The target is dihydroorotate dehydrogenase from Gammaproteobacteria, possibly a single domain of it, and the binder is an 87-residue helical minibinder.

Target sequence: MQVPLLVVCSCPDQSTGIKIAEALVTANVAACVTVQGSTATSVYRWNDKIEHATEAILLIKTTERRYPELEHLIQNLHPYQVPEIIALPITMGLNDYLSWVEKCTNSTN

Starting design: SLKAYLRREIARNKRLIAMNERKIVYNKALLKAVKGIIEALPKDDDKAQRKWKLQYIIVDLLIDKAKYQRRRARKARAEYKAELAAQ

The predicted pose of the binder on its target:
């Protein structure tokens, strides 16, 4: 039994996000990645200063089994030293969709 | 001292700039080679096409990453140089 995951990742711009999304799907570590077209503002503390960043947001649909590979691939390709990568279990969803997610991520690279 | 610290940071960022410039040159050459491989493959060889297209995406992103890191190092070096000059 594979737990489906929604993984949220921030990127510095939409172009980077689309390229990462393509890499993840092509590598079969994600079934689908949605890159949100609106600009997001991230607000955070860094070196005792409040920083603002304009970012693109990736909504990544994958499985628990492929998550370690997915995380490693993002870390290698991402321009930030500590990228935002957060996984949430999908507790409910359309069965045909979740089965498709599992099928897409069962292939080996 | 502060001056010594600033000089070390200027030198460190100079090395980071040079390292990332080498990465850009290397990966641009690799990207060209990967593109050539893709163009030479049979278009209906789906497995090979997918394999090499993934490599293309990876190398392209590594160029983008190196450019980003070079830009950050250039900015940091300039800021430290300005601070040192003000001492």
């Amino acid at each position: 039994m594979q737990v489906p995951l929604l993984v949220v990742c921030s990127c510095p711009d939409q172009s980077t996000g689309i390229k990462i999304a393509e890499a993840l799907v092509t590598a079969n570590v994600a079934a689908c990645v949605t890159v949100q077209g609106s600009t997001a503002t991230s607000v955070y503390r860094w070196n005792d200063k409040i920083e603002h960043a304009t970012e693109a947001i990736l909504l990544i649909k994958t499985t628990e089994r492929r998550y370690p590979e997915l995380e490693h691939l993002i870390q290698n390709l991402h321009p930030y030293q500590v990228p935002e990568i957060i996984a949430l279990p999908i507790t409910m969803g359309l069965n045909d969709y979740l089965s498709w997610v599992e099928k897409c991520t069962n292939s080996t690279n | 001292s502060l001056k010594a610290y600033l000089r070390r940071e200027i030198a460190r960022n100079k090395r980071l700039i040079a390292m990332n410039e080498r990465k850009i040159v290397y990966n641009k050459a690799l990207l060209k080679a990967v593109k050539g491989i893709i163009e030479a493959l049979p278009k209906d060889d789906d497995k090979a096409q997918r394999k090499w297209k993934l490599q293309y995406i990876i190398v392209d992103l590594l160029i983008d990453k190196a450019k980003y890191q070079r830009r950050r190092a250039r900015k940091a070096r300039a800021e430290y140089k300005a601070e040192l000059a003000a001492q």

All structures and binding changes here are predicted by computation; none has been observed experimentally.

The starting design, our initial lead, binds through its second helix. Binder R50 hydrogen-bonds to target N28, while L54 and I57 cover a helical patch formed by target E22, A23, T26 and A27. Binder I58, L61 and L62 gather around target L77, and D60 and D64 form salt bridges with target K19. Further along, binder K65 and Y68 meet the target's N76 to Y80 stretch.

## Variant 1: L54K and L61Y

With L54K and L61Y, the binder is predicted to bind far more loosely. Originally L54 rests on target A23, T26 and A27, and L61 on target K19, I20 and L77; the variant has no reliable pose. A charge on a largely nonpolar patch and a bulky ring mid-interface could each be responsible.

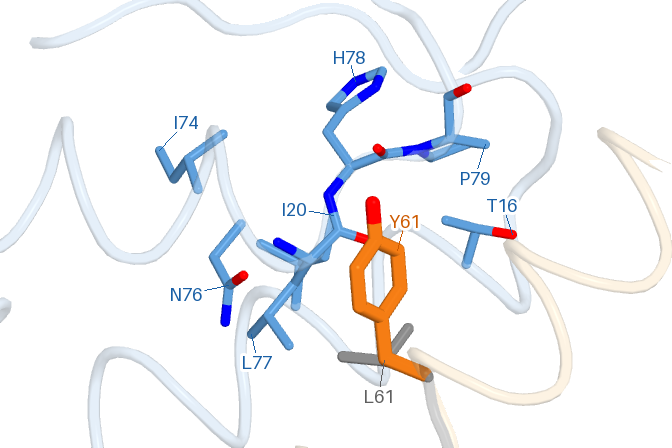
L61Y overlaid on the lead's pose near target T16, I20 and L77, with the old side chain gray, the new one orange and target residues blue. Dashes in these pictures mark polar contacts in a single prediction; a bond that most other predictions lack is treated as absent in the text.

## Variant 2: I57T

Carrying I57T, the binder is probably weaker than the current lead. Isoleucine lies against target E22 and A23, whereas the threonine variant cannot be placed with confidence. Threonine keeps the branched shape but is smaller and polar, so the loss suggests that this patch needs nonpolar cover.

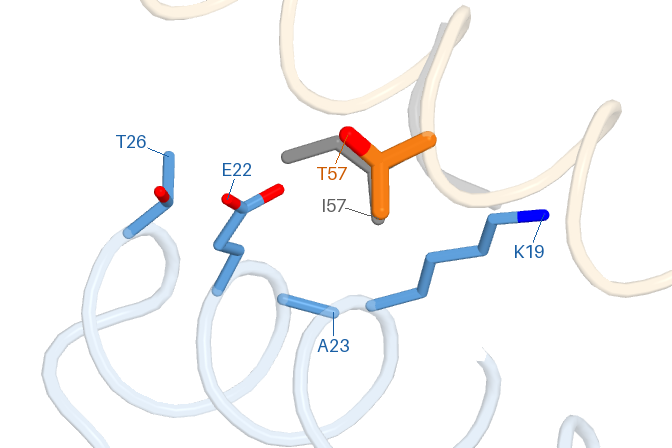
I57T beside target K19, E22, A23 and T26.

## Variant 3: L61A

Our calculations indicate that L61A favors complex formation. Alanine keeps the contact with target L77 but gives up K19 and I20. Meanwhile binder I57 gains target T26, and D64 now packs against target K19. Leucine may have been crowding the interface, with a methyl group letting its neighbors settle closer. L61A is carried forward.

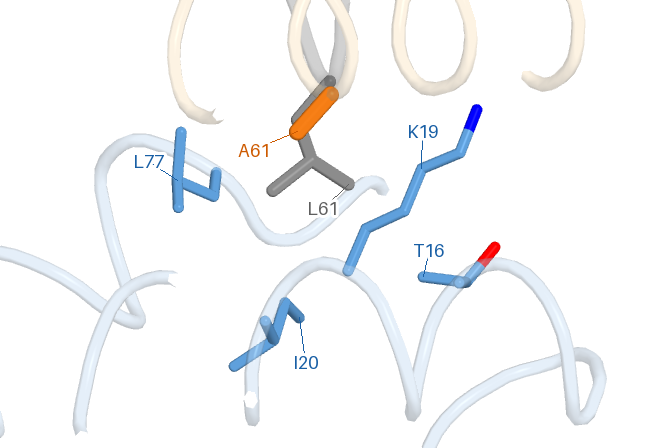
L61A among target T16, K19, I20 and L77.

## Variant 4: L62F and Y68R

For L62F with Y68R, the computed result is a large loss relative to the current lead. There, L62 touches target L77, and Y68 lies on target P12, P79 and Y80. No dependable pose emerges after the change. Aromatic rings pack well on prolines, which arginine may do poorly, but the extra bulk at 62 could matter too.

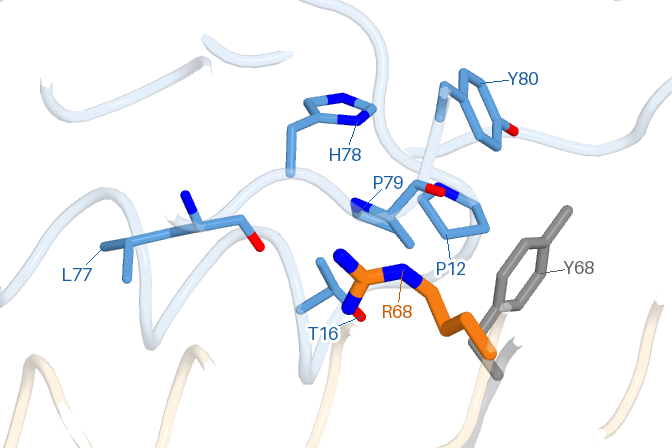
Y68R overlaid on the lead's pose near target P12, P79 and Y80.

## Variant 5: L54F and I57Y

If we introduce L54F and I57Y, we expect much looser binding. The lead's two aliphatic side chains share the target's E22, A23, T26 and A27 surface, and the model cannot settle on a placement once both become aromatic. The rings may be too large for this stretch of helix.

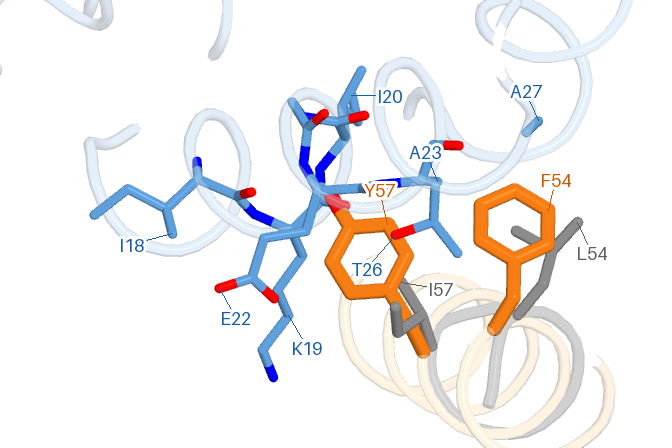
L54F and I57Y overlaid on the lead's pose near target E22, A23, T26 and A27.

## Variant 6: R50H and L54F

The binder carrying R50H and L54F falls far short of the current lead in predicted binding. In the lead, R50 hydrogen-bonds to the backbone of target T26 and touches target N109, with L54 one turn away. The variant's pose is uncertain. Histidine may lack arginine's reach, though its effect is mixed with that of phenylalanine.

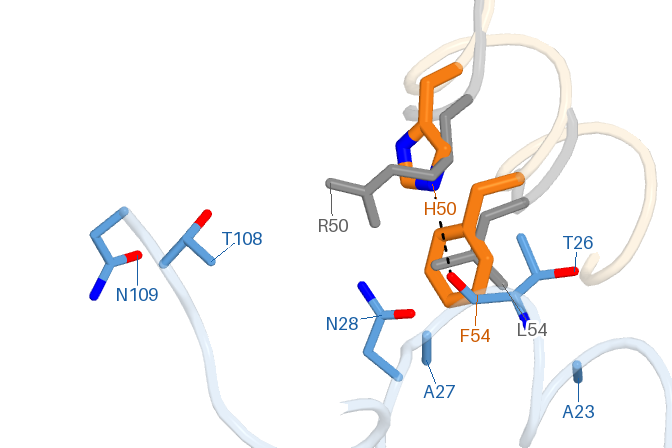
R50H and L54F near target A23, T26, A27, N28 and N109.

## Variant 7: L54F

With L54F alone, modelled binding is far looser. Phenylalanine touches the same target residues as leucine, A23, T26 and A27, so the contacts do not explain the drop. A rigid ring may fit these small residues less well. This mutation could by itself account for the losses in variants 5 and 6.

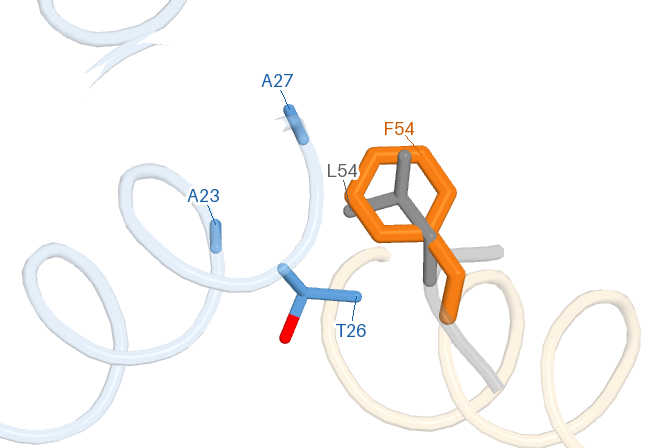
L54F against target A23, T26 and A27.

## Variant 8: R50K and D64Y

Carrying R50K and D64Y, the binder is predicted to be stronger than the current lead. K50 trades arginine's contacts with target T26 and N109 for a hydrogen bond to N28. Y64 gives up the salt bridge to target K19 but spreads across D13, S15, T16 and K19, hydrogen-bonding to D13. Binder A61 picks up target K19, while I58 loses its packing on target L77 and D60 its packing on K19.

The tyrosine's wider footprint is a plausible source of the gain, but neither mutation is tested alone. Both are carried forward.

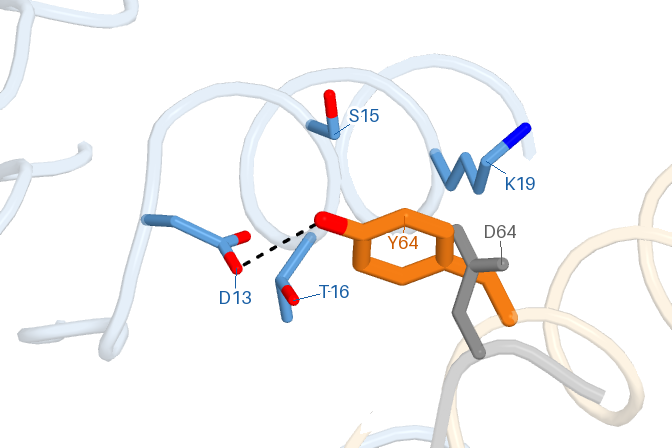
D64Y beside target D13, S15, T16 and K19.

## Variant 9: D46F

Our calculations indicate that D46F is roughly neutral toward complex formation. Neither aspartate nor phenylalanine makes lasting contact with the target from this part of the second helix, so the ring seems to have nothing to bind. The current lead keeps D46.

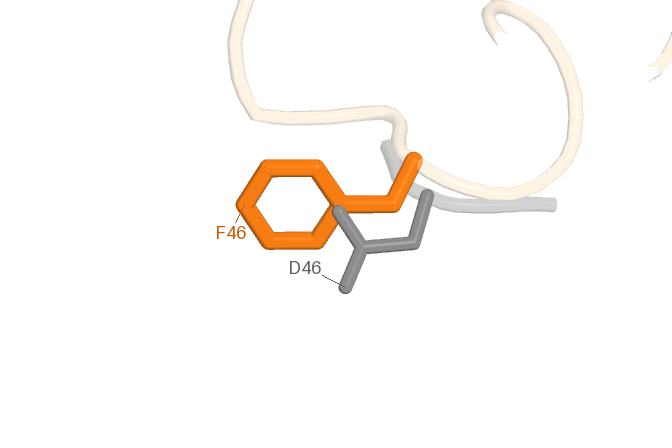
D46F, with no target residue close enough to draw.

## Variant 10: N27L and A61L

For N27L with A61L, the predicted result is a large loss. Binder N27, on the first helix, lies outside the interface, while A61 sits against target K19 and L77. No trustworthy pose remains. Renewed crowding at 61 would agree with variant 3, although an effect of N27L cannot be excluded.

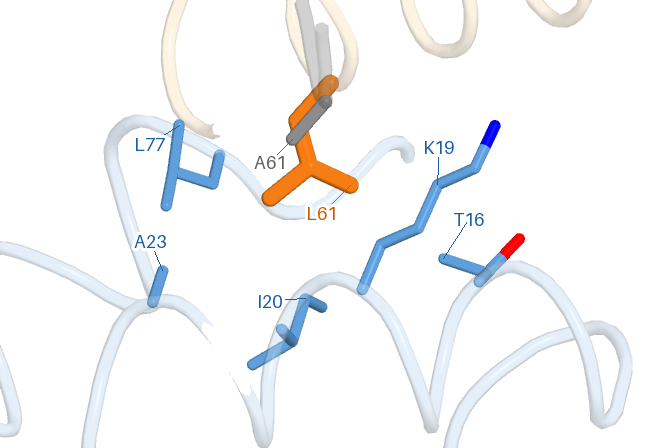
A61L among target T16, K19, I20, A23 and L77.

## Variant 11: Q55K

If we introduce Q55K, we expect binding to hold about steady. Although it is next to binder L54, position 55 has no persistent target contact as glutamine or lysine, so the added charge finds no evident partner. The current lead is unchanged.

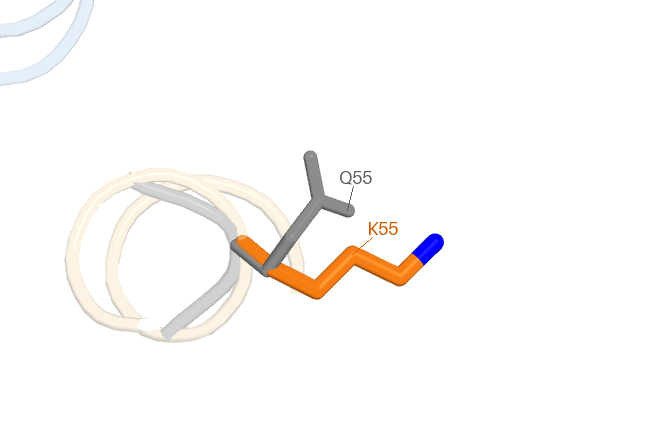
Q55K, with no target residue near enough to show.

## Variant 12: L54F and I57F

The binder carrying L54F and I57F greatly underperforms the current lead in modelled binding. The packing of L54 and I57 on target E22, A23, T26 and A27 gives way to an unresolved pose. Omitting the tyrosine hydroxyl of variant 5 brings no rescue, but L54F is costly enough to hide whatever F57 does.

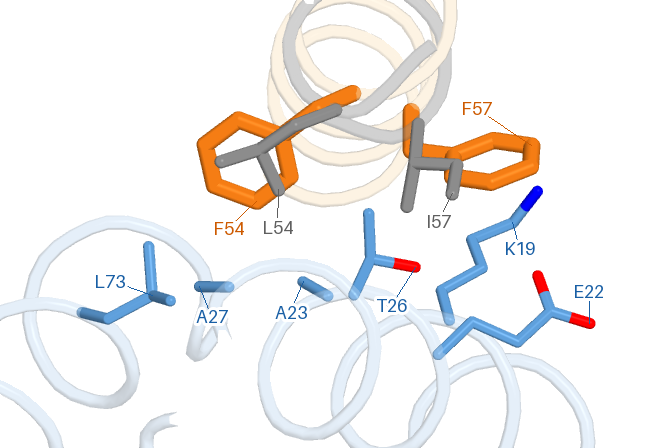
L54F and I57F near target E22, A23, T26 and A27.

## Variant 13: A33K and Q55K

With A33K and Q55K, the binder is predicted to bind more tightly. Neither position engages the target steadily before or after, so contacts offer no explanation. Q55K alone was about neutral, which points to A33K on the first helix or to the combination, perhaps through helix stability or overall charge. Both join the current lead.

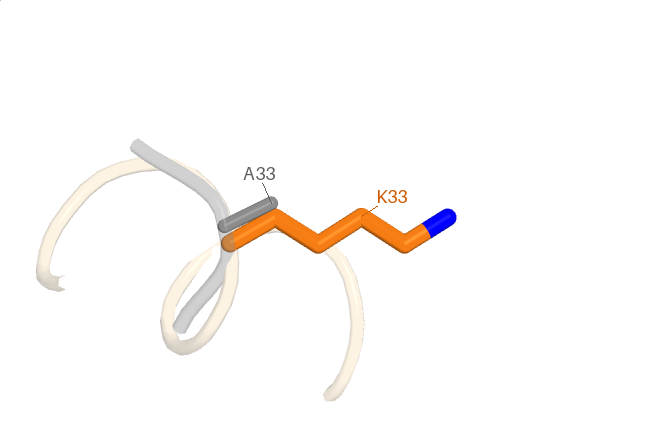
A33K, with no target residue within drawing range.

## Variant 14: Y64P and R71V

Carrying Y64P and R71V, the binder is probably far weaker than the current lead. Proline retains only target K19, losing the hydrogen bond to D13 and the packing on D13, S15 and T16; it may also distort the helix. Valine drops R71's marginal contact with target D13. Binder Y68 gains target Y80, evidently too little to compensate.

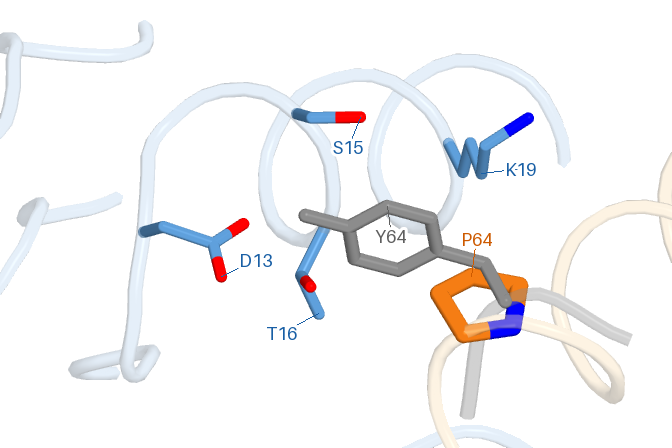
Y64P beside target D13, S15, T16 and K19.

## Variant 15: I57Y and Y64K

Our calculations indicate that I57Y with Y64K strongly disfavors complex formation. The lead holds target E22, A23 and T26 with I57, and D13, S15, T16 and K19 with Y64; the variant has no well-defined pose. Lysine lacks tyrosine's flat surface and may be repelled by target K19, while Y57 may be too bulky.

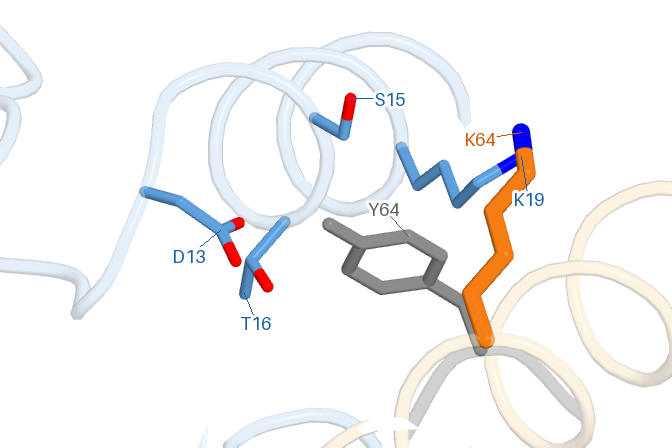
Y64K overlaid on the lead's pose near target D13, S15, T16 and K19.

## Variant 16: L54P and Y68R

For L54P with Y68R, the computed result is a large loss. In the lead, L54 covers target A23, T26 and A27, and Y68 rests on target P12 and P79. The variant cannot be positioned reliably. Proline probably disrupts the binding helix, and arginine removes the ring from the target's prolines; their shares are unknown.

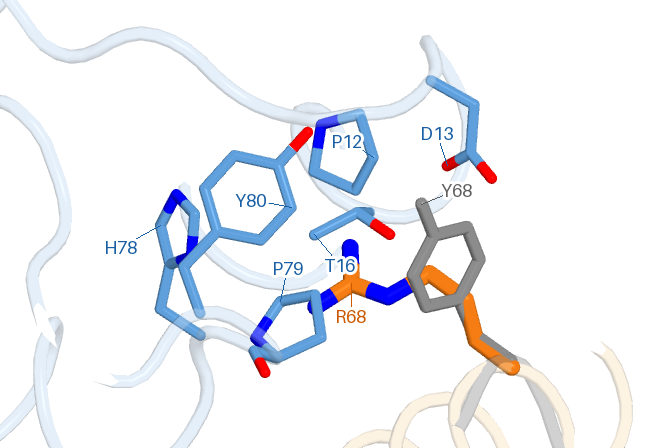
Y68R overlaid on the lead's pose near target P12, P79 and Y80.

## The resulting design

The best design is variant 13, which carries A33K, R50K, Q55K, L61A and D64Y. It has a confidently modelled interface and is predicted to bind far better than the start.

Final design: SLKAYLRREIARNKRLIAMNERKIVYNKALLKKVKGIIEALPKDDDKAQKKWKLKYIIVDALIYKAKYQRRRARKARAEYKAELAAQ

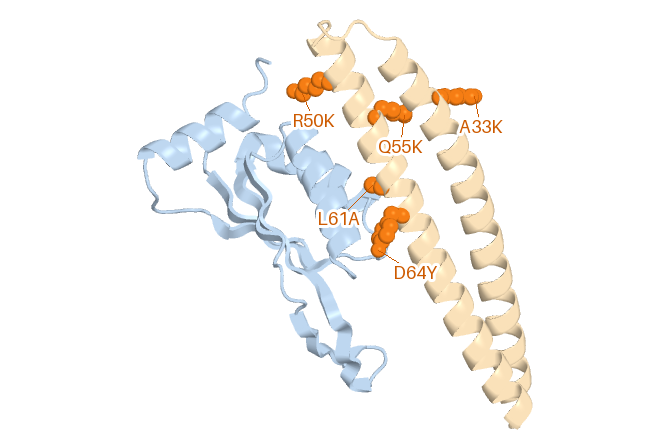
The whole final complex, with the target pale blue, the binder pale orange and side chains that differ from the start as orange spheres.

## What this target wants

The predictions favor an unbroken helix with side chains sized to each patch. Binder L54 and I57 provide medium-sized aliphatic cover for target E22, A23, T26 and A27. Position 61 does best with a small alanine facing target K19 and L77, flanked by I58 on target L73 and L62 on L77. Tyrosine suits position 64, where it spans target D13 to K19, and position 68, where it lies on target P12 and P79.

Polar contacts line this core. Binder K50 hydrogen-bonds to target N28, D60 pairs with target K19, and K65 and Q69 bond to the target backbone at N76, H78 and P79; these last three binder residues were never varied. The lysines at 33 and 55 are favored together for reasons that remain unclear.

The clearest things to avoid, by these predictions, are phenylalanine at 54, threonine at 57 and leucine at 61. Aromatics at 57 or 62, prolines in the binding helix, and positive charges at 54, 64 or 68 also accompany large predicted losses, though only in paired mutations.